The target is a bacterial DUF2326 domain-containing protein.

Target sequence: MLLAISIKSINFRDSSTKNFQKNLVNRRGDMLMEAVTLHRRFPYAVLGAFFFFDKDAELDGTSKRKSTFINAHARLRLFTGRADPAGRDEQFERFYILLLDAEAAMPVRAFEVGNPGTQIDLAVIFDDLLNLTAERNPDFYEFDSGELRNVR

Starting minibinder sequence: DVFVIERPDDDGDKLILPKLSLDVDNDDESYRISFESEINDDGKLLVSLVIRDRATGAVTRATMTFAQ

This is the structural model for those sequences.
């Protein structure tokens, strides 16, 4: 296994989303189990995580409480940034939050977990994942000119 | 849901993926999220994340390229 991408989403448009905090905890638990299971079997695998929210997750803050988007960054930050194969199994190498807004000129906005103020292009995200995959497998692969290539 | 890219067993020189579209299970019915793969005319493996808004039909696509 070279690269795995785990994807989860939470529905904000359903009236049942009044339990959003519980749903966030449940989705986080599912992703952590995936990370532990995969890293124990494949310590050199690169695990990327994508967490999808509707744009309303950015807009539900009050004067007394940060938005769901900001809280998700804080709560998920502990589970990303695995620097090397000896790192914590429950951590992903990269973790992203994607905001979905069907009515916007840019309907998908992506953010690295821990950096809610800095939007990043999906192309840059994938370049980073492929580059890390090459770094973890230097006898077989390199990342060059936007491509993962055999070193031969 | 987990999308996985692997090396072939003993040969190791080529990446294995079917030329298929794989739907990602998600809770938000407003969007369809999928992975699509193909081999292009240059023999390179292309793997795309595709996000389709079901109400507007708008498509966002990001592609990874694997030279074999």
């Amino acid at each position: 296994m070279l690269l795995a991408i785990s994807i989860k989403s939470i529905n904000f448009r359903d009236s049942s989303t009044k339990n959003f905090q519980k749903n966030l905890v449940n989705r986080r638990g599912d992703m952590l189990m995936e990370a532990v299971t995969l890293h124990r079997r494949f310590p050199y695998a690169v695990l990327g995580a994508f967490f999808f929210f509707d744009k309303d997750a950015e807009l539900d803050g009050t004067s007394k409480r940060k938005s769901t988007f900001i809280n998700a960054h804080a709560r998920l930050r502990l589970f990303t940034g695995r620097a090397d194969p000896a790192g914590r199994d429950e951590q992903f190498e990269r973790f992203y939050i994607l905001l979905l807004d069907a009515e916007a000129a840019m309907p998908v906005r992506a953010f690295e977990v821990g950096n809610p103020g800095t939007q990043i292009d999906l192309a840059v995200i994938f370049d980073d994942l492929l580059n890390l995959t090459a770094e973890r497998n230097p006898d077989f692969y390199e990342f060059d000119s936007g491509e993962l290539r055999n070193v031969r | 849901d987990v999308f996985v890219i692997e090396r072939p067993d003993d040969d190791g020189d080529k990446l294995i993926l079917p030329k298929l579209s794989l739907d990602v299970d998600n809770d938000d019915e407003s969007y369809r999220i999928s992975f699509e793969s193909e081999i292009n005319d240059d023999g390179k493996l292309l793997v795309s994340l595709v996000i389709r808004d079901r109400a507007t039909g708008a498509v966002t696509r990001a592609t990874m390229t694997f030279a074999q």

The structures and every gain or loss in binding are computational predictions, unchecked by experiment.

Step 1 introduces D25E, E29Q, Y31F and A62E into the binder and is computed to be strongly favorable. On binder strand 3, E29 has no stable partner, whereas Q29 hydrogen-bonds to target D54 and the backbone of target L100 and A102. A neutral amide probably suits the acidic D54 better than a carboxylate does. F31 gives up the tyrosine's hydrogen bond to the target L100 backbone but extends its packing to D101 and A102. On strand 5, E62 adds target A123 to the alanine's helix contacts, L122 and F126, while E25 on strand 2 only grazes target N11. The pose shifts, and no single mutation can be credited. All four enter the working design.

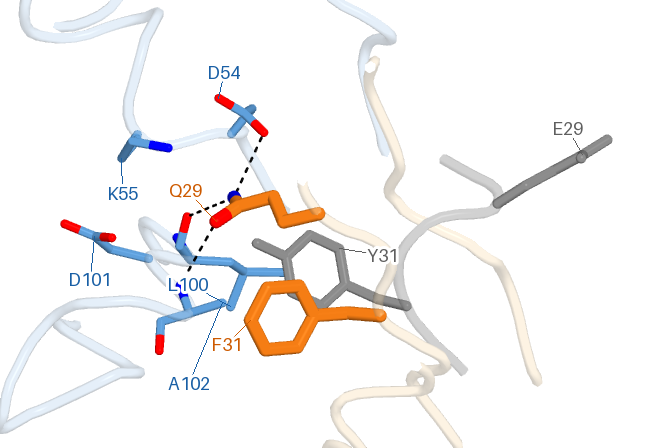
Y31F and E29Q near target D54, L100 and A102, with old side chains in gray, new ones in orange and target residues in blue. These views use one predicted model apiece and draw its polar contacts as dashes; only those that persist from model to model count as bonds in the text.

With N26D, Q29E and E62A in step 2, the modelled interaction gets weaker. Binder positions 26 and 29 both lose their hydrogen bonds to target D54, consistent with replacing amide donors by acids that would repel it. A62 keeps target L122 and F126 but no longer reaches A123. The working design is unchanged.

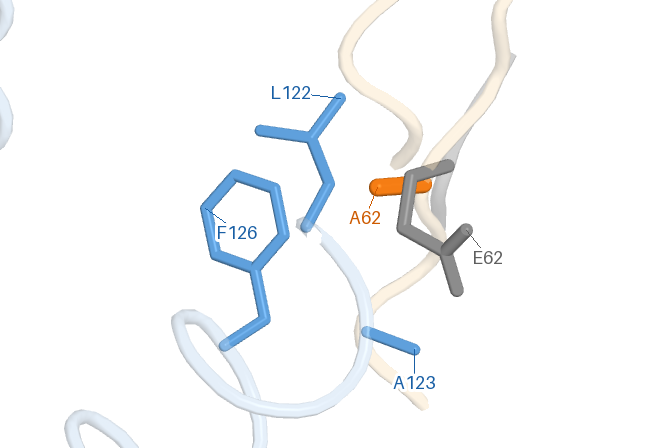
E62A beside target L122, A123 and F126.

Step 3 combines E6L, T60W and F66W, and the variant is less likely to bind, by the model. In the loop after strand 1, L6 only brushes target M1, against which E6 packs. On strand 5, W60 trades target V108 for P107, and W66 adds target Y141 to L130 and L148. Other contacts also appear, so the contacts do not readily explain the decline. The mutations are dropped.

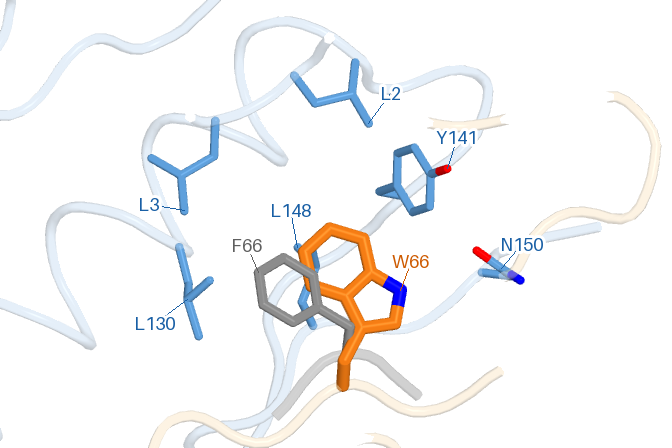
F66W among target L130, Y141 and L148.

F3L, D23P and E62V, in step 4, are computed to be strongly unfavorable. The binder adopts a different pose, in which its residue 3 gains contacts with target M1 and L3, but V62 leaves the target helix and P23 loses the aspartate's light contact with target S9 and N11. Proline lacks a backbone NH and may disturb strand 2. The working design stands.

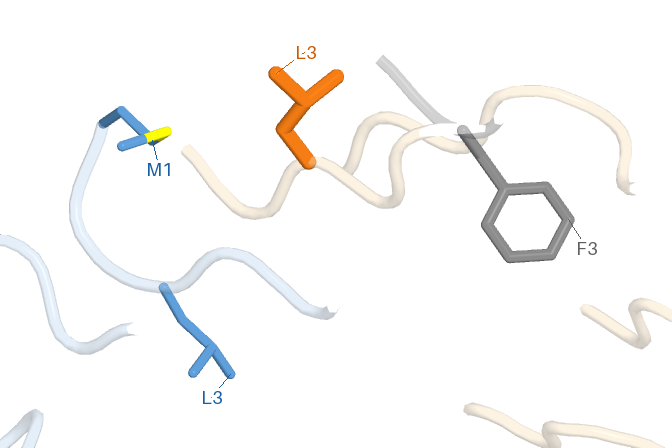
F3L near target M1 and L3, with the old binder superposed on the new pose.

In step 5, R7Q, K44L and L49I make the modelled interaction weaker. Loop residue Q7 still lies against target L2 and Y141 but lacks the arginine's hydrogen bond to Y141. On strand 4, L44 cannot keep the salt bridge to target E147, and I49 exchanges target L122 for F52 while retaining F126. The lost polar interactions are a plausible cause, and the variant is set aside.

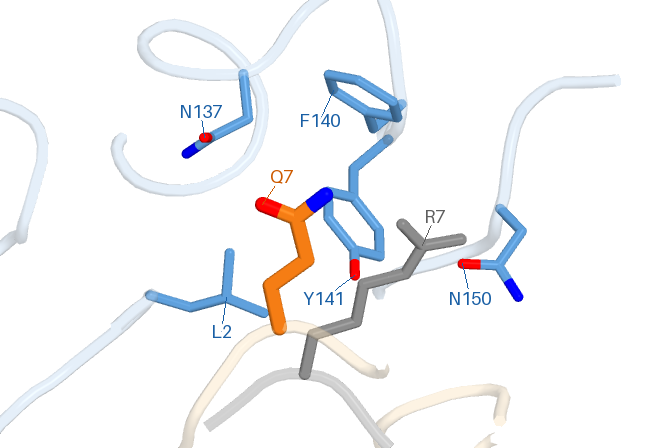
R7Q beside target L2, F140 and Y141.

Step 6 applies D1F, F31L, K44R and A67N, leaving the binder much less likely to bind, by the model. In the working design, binder D1 hydrogen-bonds to target E34, F31 covers target L100 to A102, K44 pairs with target E147, and A67 bonds to the target L148 backbone. The variant cannot be placed reliably, so the fate of these contacts is unknown. Nothing is carried forward.

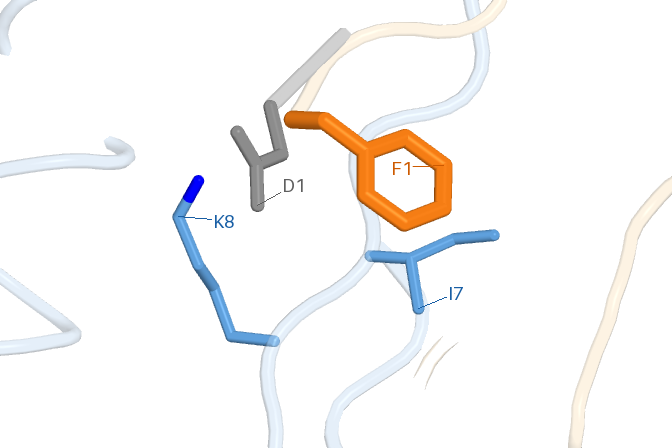
D1F with target I7 and K8.

The step 7 set, L20Y, Q29W and T65Y, is computed to be unfavorable. W29 rests against target D54 and A102 without the glutamine's hydrogen bonds, suggesting that bulk is a poor substitute for them. On strand 2, Y20 loses the leucine's contact with target I7. Y65 on strand 5 meets target E147 and L148 just as threonine does. The working design is retained.

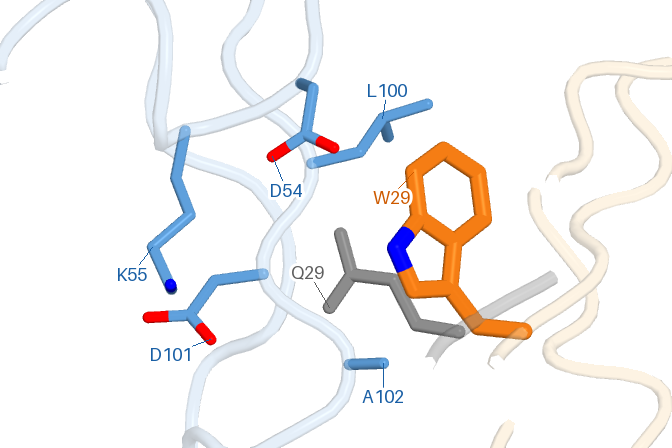
Q29W near target D54, L100 and A102.

For step 8 the mutations are E6F, R7K and F31L, and the modelled interaction weakens. F6 leaves target M1 to bond with the backbone of L2 and L3 and settle among L2, T133, Y141 and L148. K7 meets target M1 instead of L2 and Y141, and L31 loses target D101. Binder L20 and L22 also lose packing against target I7 and K8, respectively. The new aromatic contacts apparently fail to offset this rearrangement, and the set is discarded.

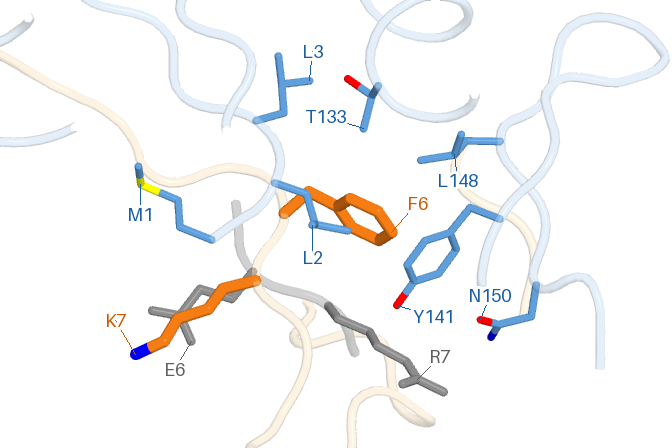
E6F and R7K among target M1, L2, Y141 and L148.

With Q29R, F31W, T60V and T63M, step 9 is computed to be highly unfavorable. R29 holds no lasting contact, so a charge opposite to that of target D54 seems insufficient to replace the amide. W31 keeps target L100 and A102 but not D101. The pose shifts, with V60 moving from target V108 to A102, M63 reaching target V108 and L122, and binder F35 losing target I5. The working design stays as it is.

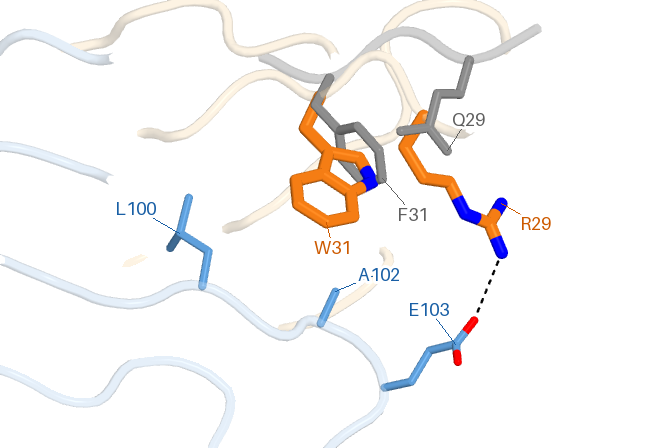
Q29R and F31W near target L100, A102 and E103, with the old binder superposed on the new pose.

Step 10 brings D28W, F31V, D53E and E62F, and the modelled interaction gets much weaker. V31 retains only a glancing contact with target A102, probably being too short to cover the surface that phenylalanine does. F62 swaps target A123 for V108. Loop residue W28 and strand 4 residue E53 pack against target D54 and A102, respectively, where the aspartates hardly engage the target, but this does not rescue the variant. None of the mutations is kept.

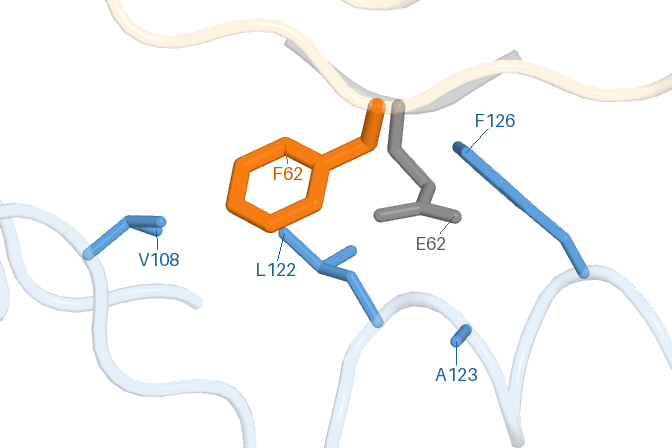
E62F among target V108, L122, A123 and F126.

After F3L, Q29E and F31Y in step 11, binding is far less likely, by the model. Binder positions 29 and 31 revert to their starting behavior: E29 is disengaged, and Y31 hydrogen-bonds to the target L100 backbone but loses D101 and A102. The pose shifts, and binder L20 and L22 come away from the target strand around I7, although residue 3 gains packing on target I5. The result suggests that the strand 3 pair matters to the gain in step 1. The working design is unaltered.

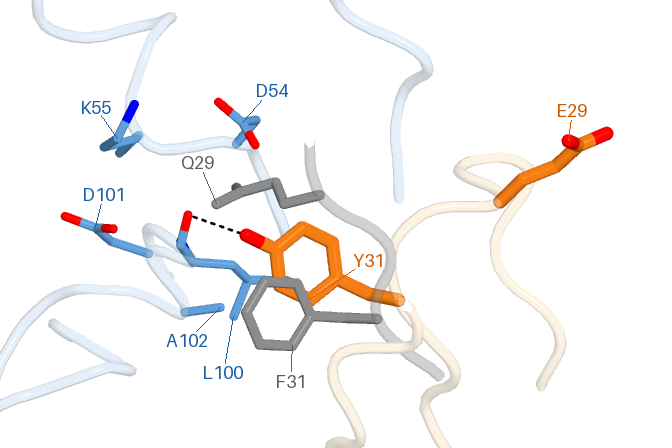
F31Y and Q29E beside target D54, L100, D101 and A102.

Step 12, comprising Q29D, T63F and M64L, is computed to be strongly unfavorable. Beforehand, Q29 bonds to target D54, M64 lies against target L3, F126 and L130, and T63 only skims F126. The model finds no dependable pose for the variant. An acid near target D54 may contribute, but there are no new contacts to interpret, and the set is dropped.

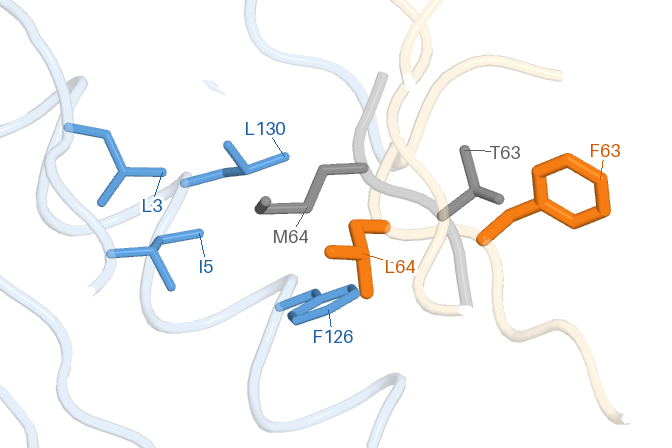
M64L and T63F near target L3, F126 and L130, with the variant superposed on the earlier pose.

V4M, D23I, Q29E and A67N give a weaker modelled interaction in step 13. On strand 5, N67 keeps the alanine's contacts and adds hydrogen bonds to target E147 and the N150 backbone. M4 meets target M1 as valine does, and position 23 remains marginal. However, E29 again disengages, and binder L20 and L22 lose their packing around target I7 and K8. These losses appear to outweigh the gains, and the working design remains in place.

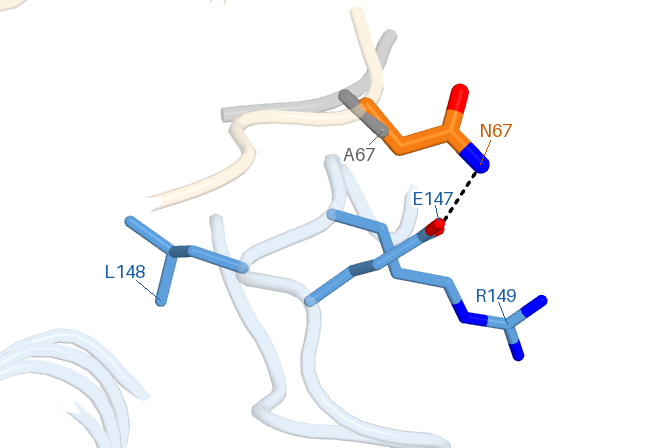
A67N beside target E147, L148 and R149.

Step 14 combines P8I, V24L and Q68P, and the variant is more likely to bind, by the model. Loop residue I8 packs against target Y141, where proline has no stable contact. On strand 2, V24 touches target L100, whereas the longer L24 reaches F52, F53 and D54, and the neighboring binder D23 gains a backbone hydrogen bond to target S9. Position 68 stays in faint contact with target N150, and binder R7 loses its packing on target L2. Added hydrophobic contact at positions 8 and 24 is the likely benefit, though neither is tested alone. All three mutations join the working design.

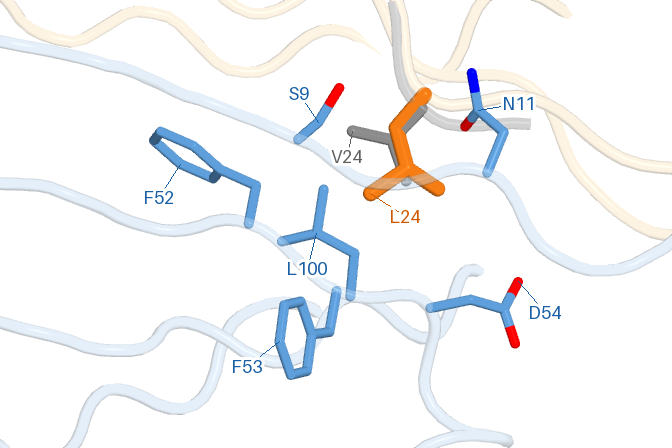
V24L among target F52, F53, D54 and L100.

With D1F, I33P and L49I in step 15, the modelled interaction becomes far weaker. The binder docks differently. F1 lies against target L2, L3 and L148, abandoning the hydrogen bonds from the D1 backbone to target I7 and E34. Position 33 moves from target F52 and L100 to F126 and L130, and I49 leaves the target helix. A proline within strand 3 may distort the binder's sheet. The variant is not adopted.

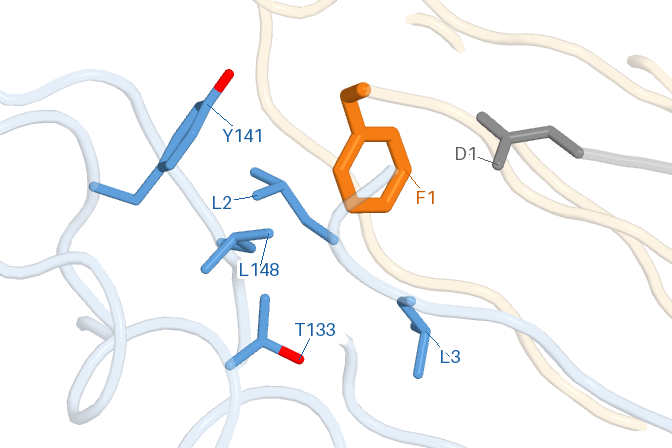
D1F near target L2, L3 and L148, with the old binder superposed on the new pose.

Step 16 introduces F3L, E6D and D28K and is computed to be roughly neutral. Binder residue 3 keeps its backbone pairing with target I5, and D6 turns a faint contact with target M1 into packing and a hydrogen bond. K28 replaces a like-charge approach to target D56 with a salt bridge but gives up the aspartate's bridge to target R13, so the effects may cancel. The working design is unchanged.

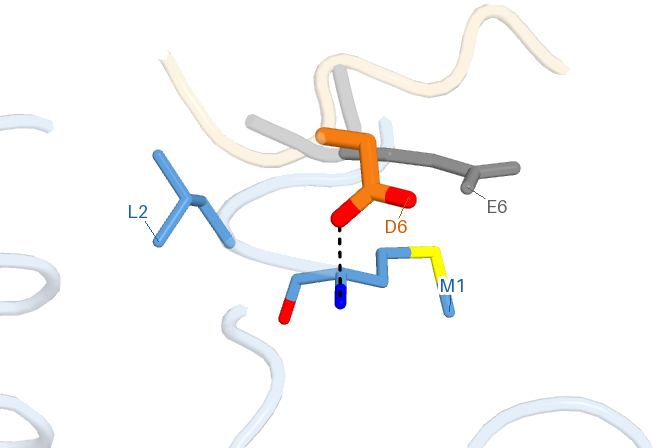
E6D beside target M1 and L2.

The best design overall is that of step 14, which carries P8I, V24L, D25E, E29Q, Y31F, A62E and Q68P. Its interface is predicted with confidence, and it is far more likely to bind than the starting design, by the model.

Final sequence: DVFVIERIDDDGDKLILPKLSLDLENDDQSFRISFESEINDDGKLLVSLVIRDRATGAVTRETMTFAP

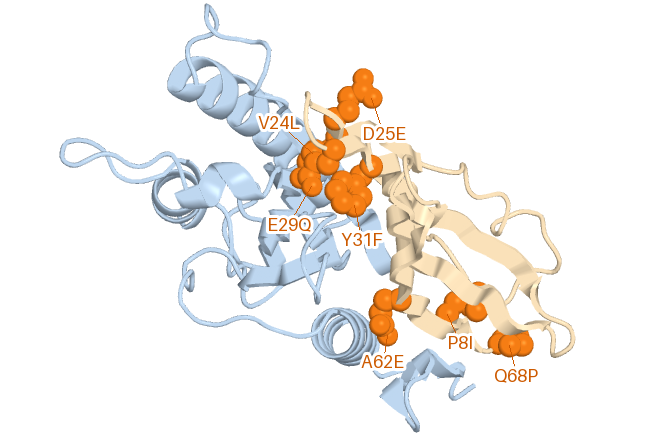
The final complex, with the target in pale blue, the binder in pale orange and side chains that differ from the start as orange spheres.

Against this target, the predictions favor backbone pairing at both ends of the binder with hydrophobic packing between. Binder residues 1, 3 and 5 pair with the target strand from L2 to I7, and residues 65 and 67 with target L148, beside a salt bridge from binder K44 to target E147. Binder I33, F35, L49, I51, M64 and F66 cover a nonpolar target surface that includes F50, F52, L100, F126 and L130, while binder L20 and L22 hold target I7.

The predictions also favor neutral amides at binder positions 26 and 29 facing target D54, phenylalanine at 31 against target L100 and A102, and glutamate at 62 along the target helix. Leucine at 24 and isoleucine at 8 supply aliphatic packing against target F52 and Y141, respectively. Disfavored variants include those with an acid or a bulky residue at 29, another aromatic or a smaller side chain at 31, alanine, valine or phenylalanine at 62, phenylalanine at 1, or proline within strands 2 and 3. Because every step changes several residues, these preferences are inferences from combinations, most consistently supported at positions 29 and 31.